Client: The target is an AMP-binding enzyme from Gammaproteobacteria, possibly just one domain of it.

Target sequence: KIRGFRIELGEIEEQLATCKGVSDAVVIAREEESGDKRLVAYVTPQSGVTLTPSQLREQLSVRLMESMLPSAFVILDAFPLSANGKLDRKAL

Starting minibinder: SLEKEIKRLAKYIAKRMFRYIRRLYRLIRRLKRAAKNSKNKKKKNIYKELKEILKKRLIRILKRQEKKQKKKDAKLFKKVIKRVKKL

A model of the two together, with the target as the first chain:
């Protein structure tokens, strides 16, 4: 579990981070009351983007096997940008 | 700073794993800030839970990388692990 699932979770997270409109992603394995485990993806959108679970699942299904697809997606708010983010862009 | 200490680990860790370590660190910091700034109790609790999950994951990875190192180099990993525990 430690060896295989952490590597696979990181791969799923990396693929989610490349999806259109995604800023960050975290995938966890949650244990259901039945004792079964399922993958839940927590995703933050890029600024001004609206994401849906169906859009994310569709994009992931092209690159990942069905067994690696999260069973649930939770869309979190975009994190605040730093006050200096736009200024740093101009300085570069 | 902890970010500078983490950057010093680059030469001891495979490139793909180091990229993941830095990503985890960035996410932990963003979740900590989001939890602190959130006025919604349910969102605040989600951010706190995710932060703790990622913190434990990062510590586990760092401990495994530490075990692969010579004794002299393991000190840097132990220092970083101690500081990550405080995040």
């Amino acid at each position: 579990k430690i060896r295989g699932f952490r590597i696979e979770l990181g791969e799923i997270e990396e693929q989610l981070a490349t999806c259109k409109g995604v800023s960050d992603a975290v995938v966890i394995a949650r244990e259901e009351e039945s004792g079964d485990k399922r993958l839940v993806a927590y995703v933050t959108p890029q600024s001004g983007v609206t994401l849906t679970p169906s859009q994310l699942r569709e994009q992931l299904s092209v690159r990942l096997m069905e067994s690696m697809l999260p069973s649930a997606f939770v869309i979190l708010d975009a994190f605040p940008l730093s006050a200096n983010g736009k200024l740093d862009r101009k300085a570069l | 700073s902890l970010e500078k200490e983490i950057k010093r680990l680059a030469k001891y860790i495979a490139k793909r794993m180091f990229r993941y370590i830095r990503r985890l660190y960035r996410l932990i910091r963003r979740l900590k800030r989001a939890a602190k700034n959130s006025k919604n109790k349910k969102k605040k609790n989600i951010y706190k839970e995710l932060k703790e999950i990622l913190k434990k994951r990062l510590i586990r990875i760092l401990k495994r990388q530490e075990k692969k190192q010579k004794k002299k180099d393991a000190k840097l990993f132990k220092k970083v692990i101690k500081r990550v525990k405080k995040l």

Consultant: Every structure and binding outcome here is a prediction, with no measured affinity behind it.

Client: What does L27H+E49Y do to the binder in the first trial?

Consultant: Predicted binding is greatly reduced. L27 on helix 2 originally rests against target D24, and E49 on helix 3 forms a salt bridge with target R30. The variant has no reliable placement, so the damage cannot be assigned to either swap. The starting design remains the template.

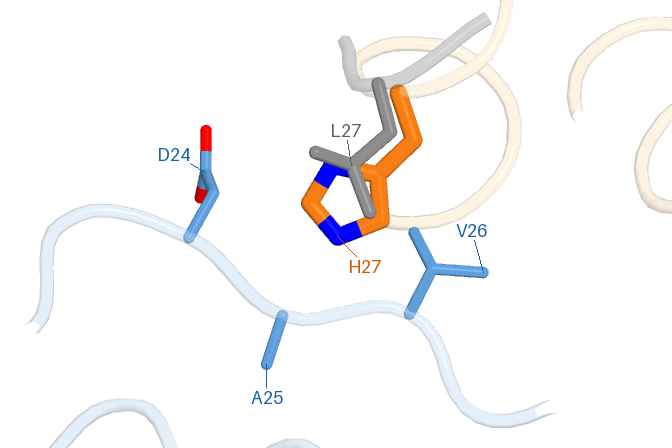
L27H beside target D24, A25 and V26, with the old side chain gray, the new one orange and target residues blue. The close-ups each come from a single predicted structure, whose polar contacts are dashed; the text follows the consensus of the predictions, so the two can differ.

Client: And R16N+R19H+I61D?

Consultant: It comes out behind in the prediction. On helix 2, both arginines lose their salt bridges to target E14, and Y20 loses its hydrogen bond to target E13. D61 on helix 3 gains a salt bridge to target R6, apparently too little compensation.

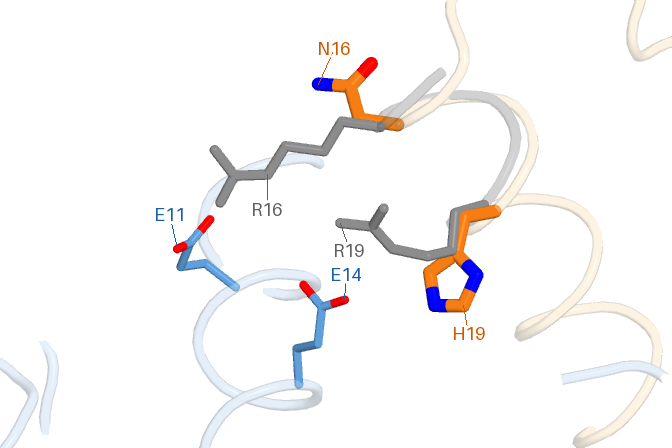
R16N+R19H near target E11 and E14.

Client: What about L54I+R57I, both on helix 3?

Consultant: That is a far poorer predicted binder. In the template, L54 touches target V26, while R57 lies against target R6, pairs with E13 and hydrogen-bonds to the V27 backbone. Isoleucine's side chain cannot supply those polar bonds, which may explain why no dependable pose emerges.

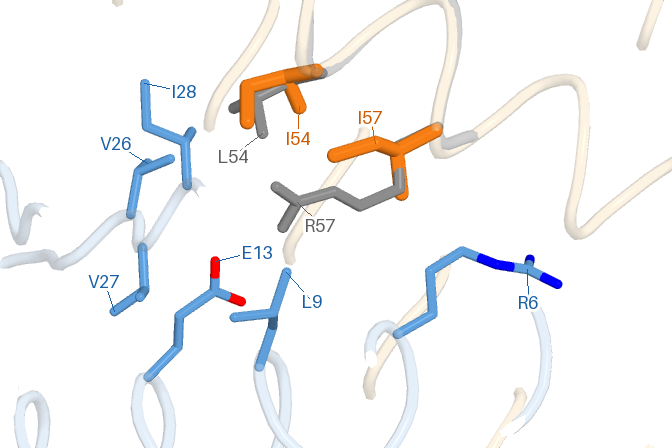
L54I+R57I overlaid on the template's pose, near target E13, V26 and V27.

Client: How does R23V+R26Y+Y47V fare?

Consultant: It is expected to reduce affinity sharply. R23 on helix 2 pairs with target E13 and bonds to the A25 backbone, which valine's side chain cannot do. Binder R26 has no steady partner here, while Y47 on helix 3 leans on target L76 and F79. The variant's own contacts are uncertain.

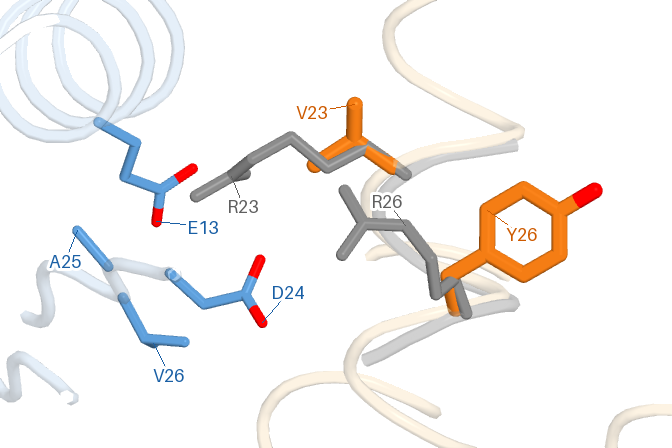
R23V+R26Y superimposed on the template's pose, beside target E13, D24 and A25.

Client: And Y20D+R23D+L54H?

Consultant: This is computed to be strongly unfavorable. Binder Y20 sits against target G10 and, like R23, bonds to target E13. Aspartates there would plausibly repel that glutamate, while H54 would put a polar ring beside nonpolar target V26. Without a trustworthy pose, both ideas remain inferences.

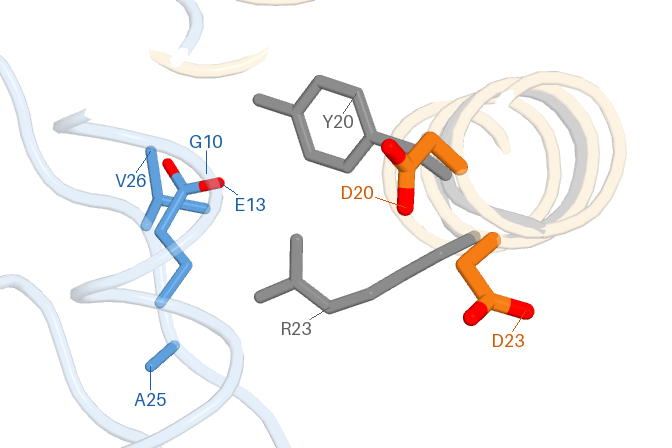
Y20D+R23D laid onto the template's pose, near target G10, E13 and A25.

Client: What happens with R30M+L50P+L54I?

Consultant: Predicted binding is heavily reduced, with no settled placement. Methionine lacks the charge that pairs binder R30 with target D24. L50 and L54 normally cover target Y42 and V26, respectively, and a proline could also distort helix 3, which carries them.

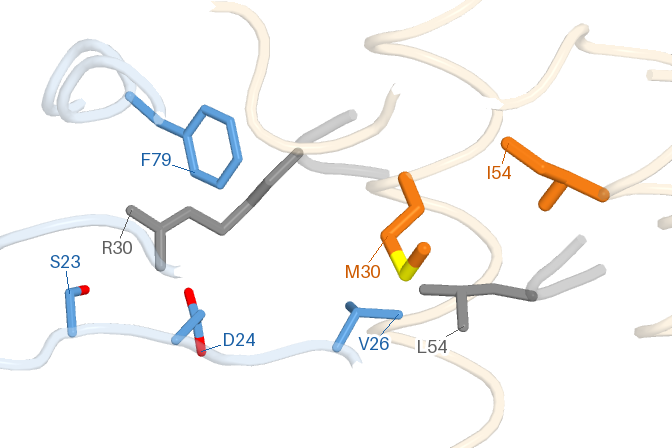
R30M+L54I overlaid on the template's pose, near target D24, V26 and F79.

Client: What about Y47A+R64D?

Consultant: It is a poorer predicted binder. Alanine removes the ring touching target L76 and F79. On helix 3, D64 replaces a positive charge near target R6, which looks helpful on paper, but the pose is too uncertain for contacts to explain the result.

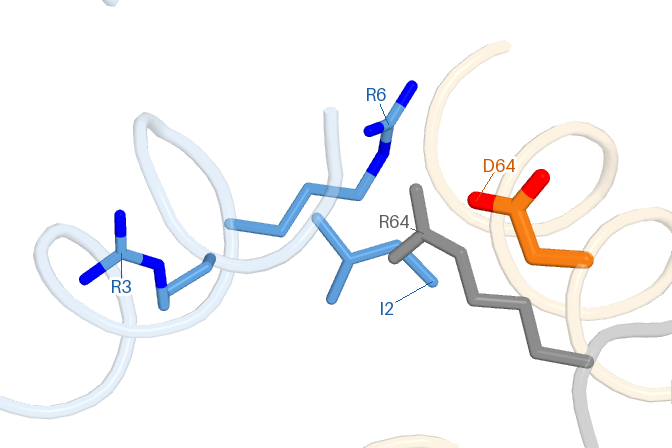
R64D near target I2, R3 and R6.

Client: And A34K+R57L?

Consultant: That falls far behind in the prediction, with no clear binding geometry. A34 on helix 2 fits against target F79, where a long, charged lysine may be awkward. Leucine at binder position 57, like isoleucine earlier, cannot reproduce the bonds to target E13 and V27.

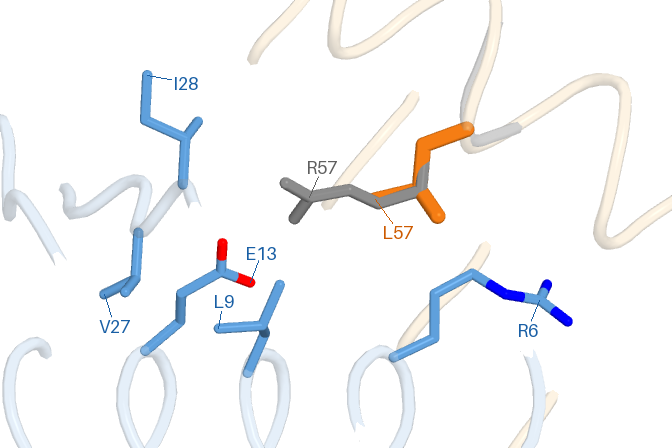
R57L superimposed on the template's pose, beside target R6, E13 and V27.

Client: How about R26Q+Y47S?

Consultant: Expected affinity is much reduced. Binder R26 has no lasting contact to lose, while serine gives up Y47's packing against target L76 and F79. That patch may need covering in this template, but the variant cannot be placed reliably and neither swap is isolated.

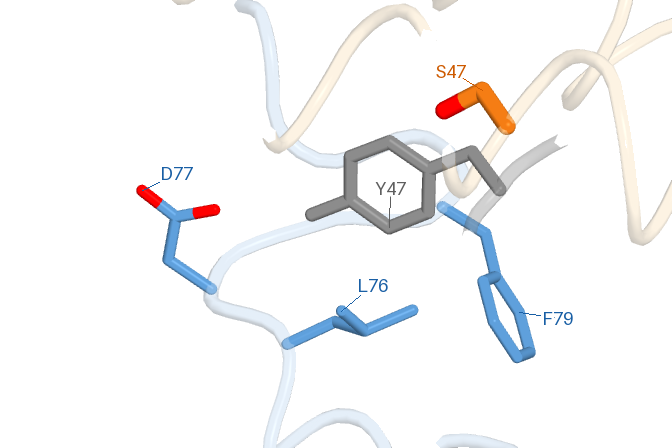
Y47S beside target L76, D77 and F79.

Client: What does L31F+S38W+K43N do?

Consultant: Predicted binding is improved, and this becomes the template. On helix 2, L31 touches only target F79, whereas F31 also reaches V26 and L76. In the binder's loop, W38 rests on target D77, where serine has no steady contact. N43 on helix 3 trades lysine's salt bridge with that aspartate for a hydrogen bond. The larger aromatics probably fill the interface better, though credit belongs to the whole set.

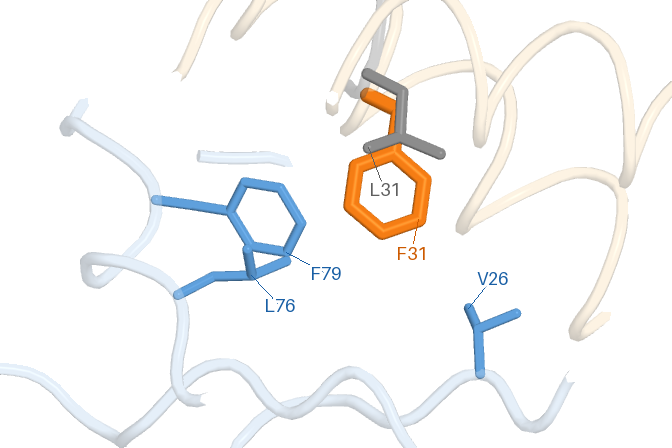
L31F against target V26, L76 and F79.

Client: From that template, what about Y47F+L50M?

Consultant: The pair is computed to be highly unfavorable. Y47 now touches target L76 and hydrogen-bonds to the D77 backbone, and phenylalanine lacks its hydroxyl. Flexible methionine may fit target Y42 less well than L50 does. No credible pose is available to separate these possibilities.

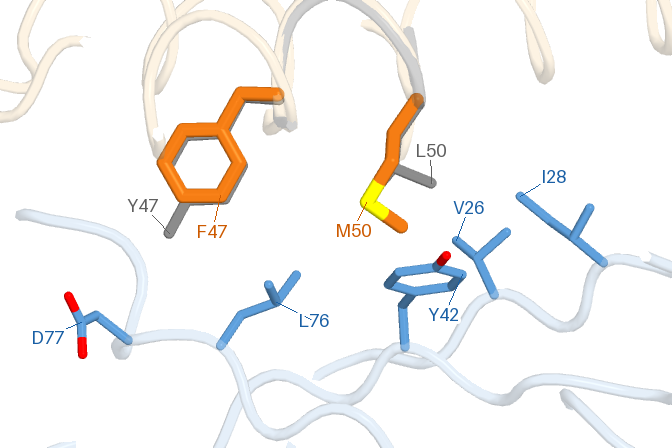
Y47F+L50M laid onto the template's pose, near target Y42, L76 and D77.

Client: And F31K+R57V+K68N?

Consultant: It is a much poorer predicted binder, with an unresolved placement. K31 would bring charge into the hydrophobic patch of target V26, L76 and F79, and V57 forfeits the bonds to target E13 and V27. Binder K68 has no regular partner, making its swap a less likely cause.

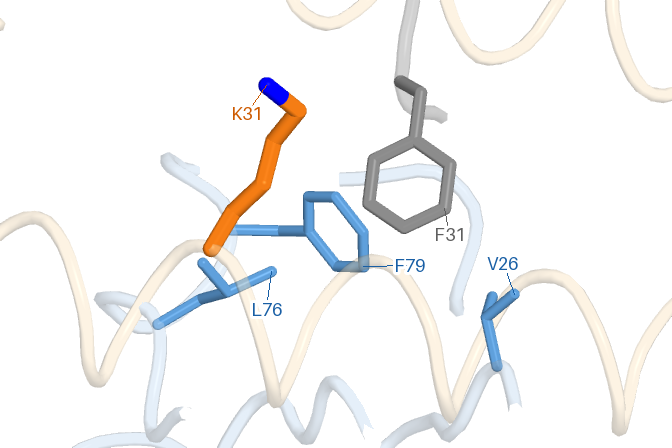
F31K overlaid on the template's pose, beside target V26, L76 and F79.

Client: What comes of Y20P+L27A+R33D, all on helix 2?

Consultant: Predicted binding is greatly reduced, and the binder sits differently. P20 loses tyrosine's contacts with target G10 and E13, and A27 leaves target D24, merely grazing A91. Binder position 33 has no steady contact either way. Proline may disturb the helix and contribute to the rearrangement.

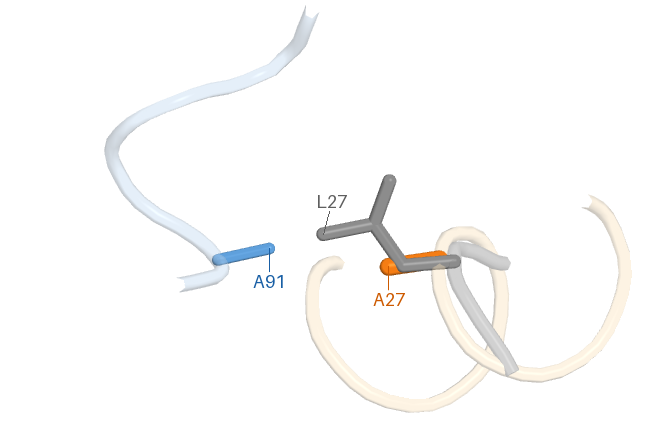
L27A near target A91, with the old binder laid onto the new pose.

Client: And L50Y+R64M?

Consultant: This is expected to reduce affinity substantially. M64 removes a like charge near target R6, but tyrosine may be too bulky where L50 meets target Y42. That is tentative, since the variant finds no convincing pose.

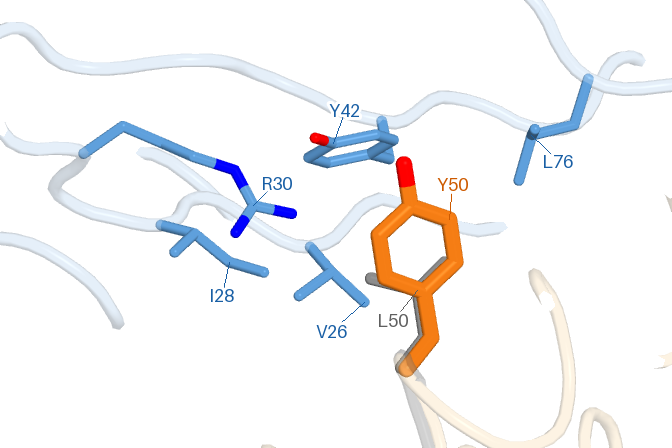
L50Y superimposed on the template's pose, near target I28, R30 and Y42.

Client: What about R30K+K51H?

Consultant: It comes out ahead in the prediction and becomes the template. K30 on helix 2 keeps arginine's salt bridge to target D24 and its packing against F79. Position 51 on helix 3 has no stable target contact before or after. Elsewhere, L50 gains contact with target I28, while R26 loses a salt bridge to target D24 present in the preceding template. Subtle repacking may help, but the contacts offer no clear explanation.

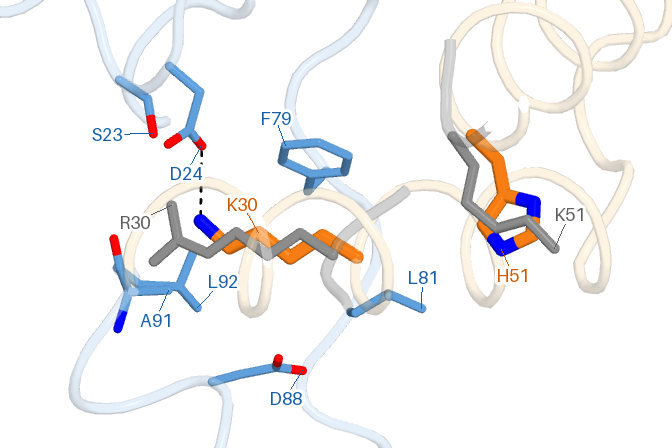
R30K+K51H with target residues including D24, F79 and D88.

Client: How does N37T+Y47A fare?

Consultant: It is a better predicted binder, and both swaps are kept. N37 on helix 2 only brushes target L81, and T37 holds no steady contact. A47 gives up tyrosine's contacts with target L76 and D77. However, the pose shifts: W38 and N43 now reach target L76, while R23 loses its bond to the target's A25 backbone. Y47A also appears in an earlier losing trial, alongside R64D and without W38 or N43. Perhaps a small residue works here once its neighbors can take over the patch.

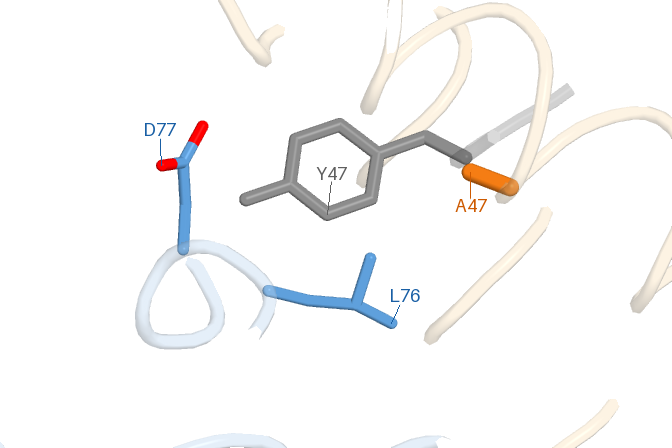
Y47A beside target L76 and D77.

Client: Which design is best overall?

Consultant: The one carrying R30K+L31F+N37T+S38W+K43N+Y47A+K51H. Its predicted binding is greatly improved over the start, and its interface is modelled with confidence.

Final sequence: SLEKEIKRLAKYIAKRMFRYIRRLYRLIRKFKRAAKTWKNKKNKNIAKELHEILKKRLIRILKRQEKKQKKKDAKLFKKVIKRVKKL

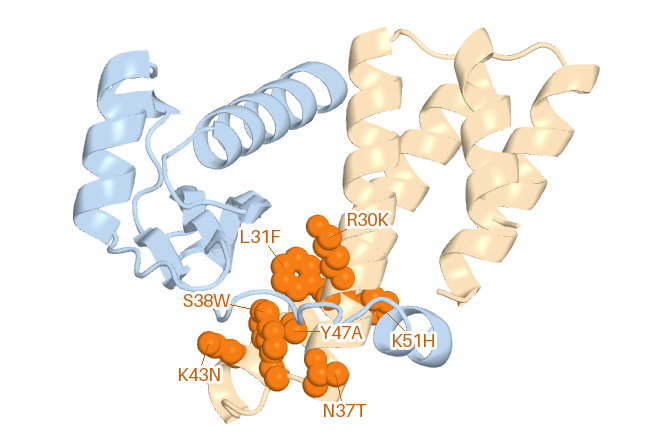
The final complex, with the target pale blue, the binder pale orange and side chains that differ from the start as orange spheres.

Client: What does this target want from a binder?

Consultant: The predictions favor a hydrophobic center with matched charges around it. Aromatic F31 and W38 cover target T44, L76 and F79, with small A34 alongside and polar N43 bonding to target D77. Aliphatic I46, L50, I53 and L54 line the target's strand residues V26, I28 and Y42.

Positive side chains meet the target's acids: in the final design, binder R16 pairs with E11, R19 with E14, K30 with D24 and R57 with E13. Binder Y20 also bonds to target E13, L27 rests on target D24, and acidic E49 pairs with target R30.

The predictions disfavor combinations that strip those salt bridges, make binder position 57 aliphatic, put acids at 20 and 23, add charge at 31, replace L50 or introduce proline into the helices. Position 47 appears to depend on its surroundings. Because every trial combines swaps, these preferences for individual positions remain inferences.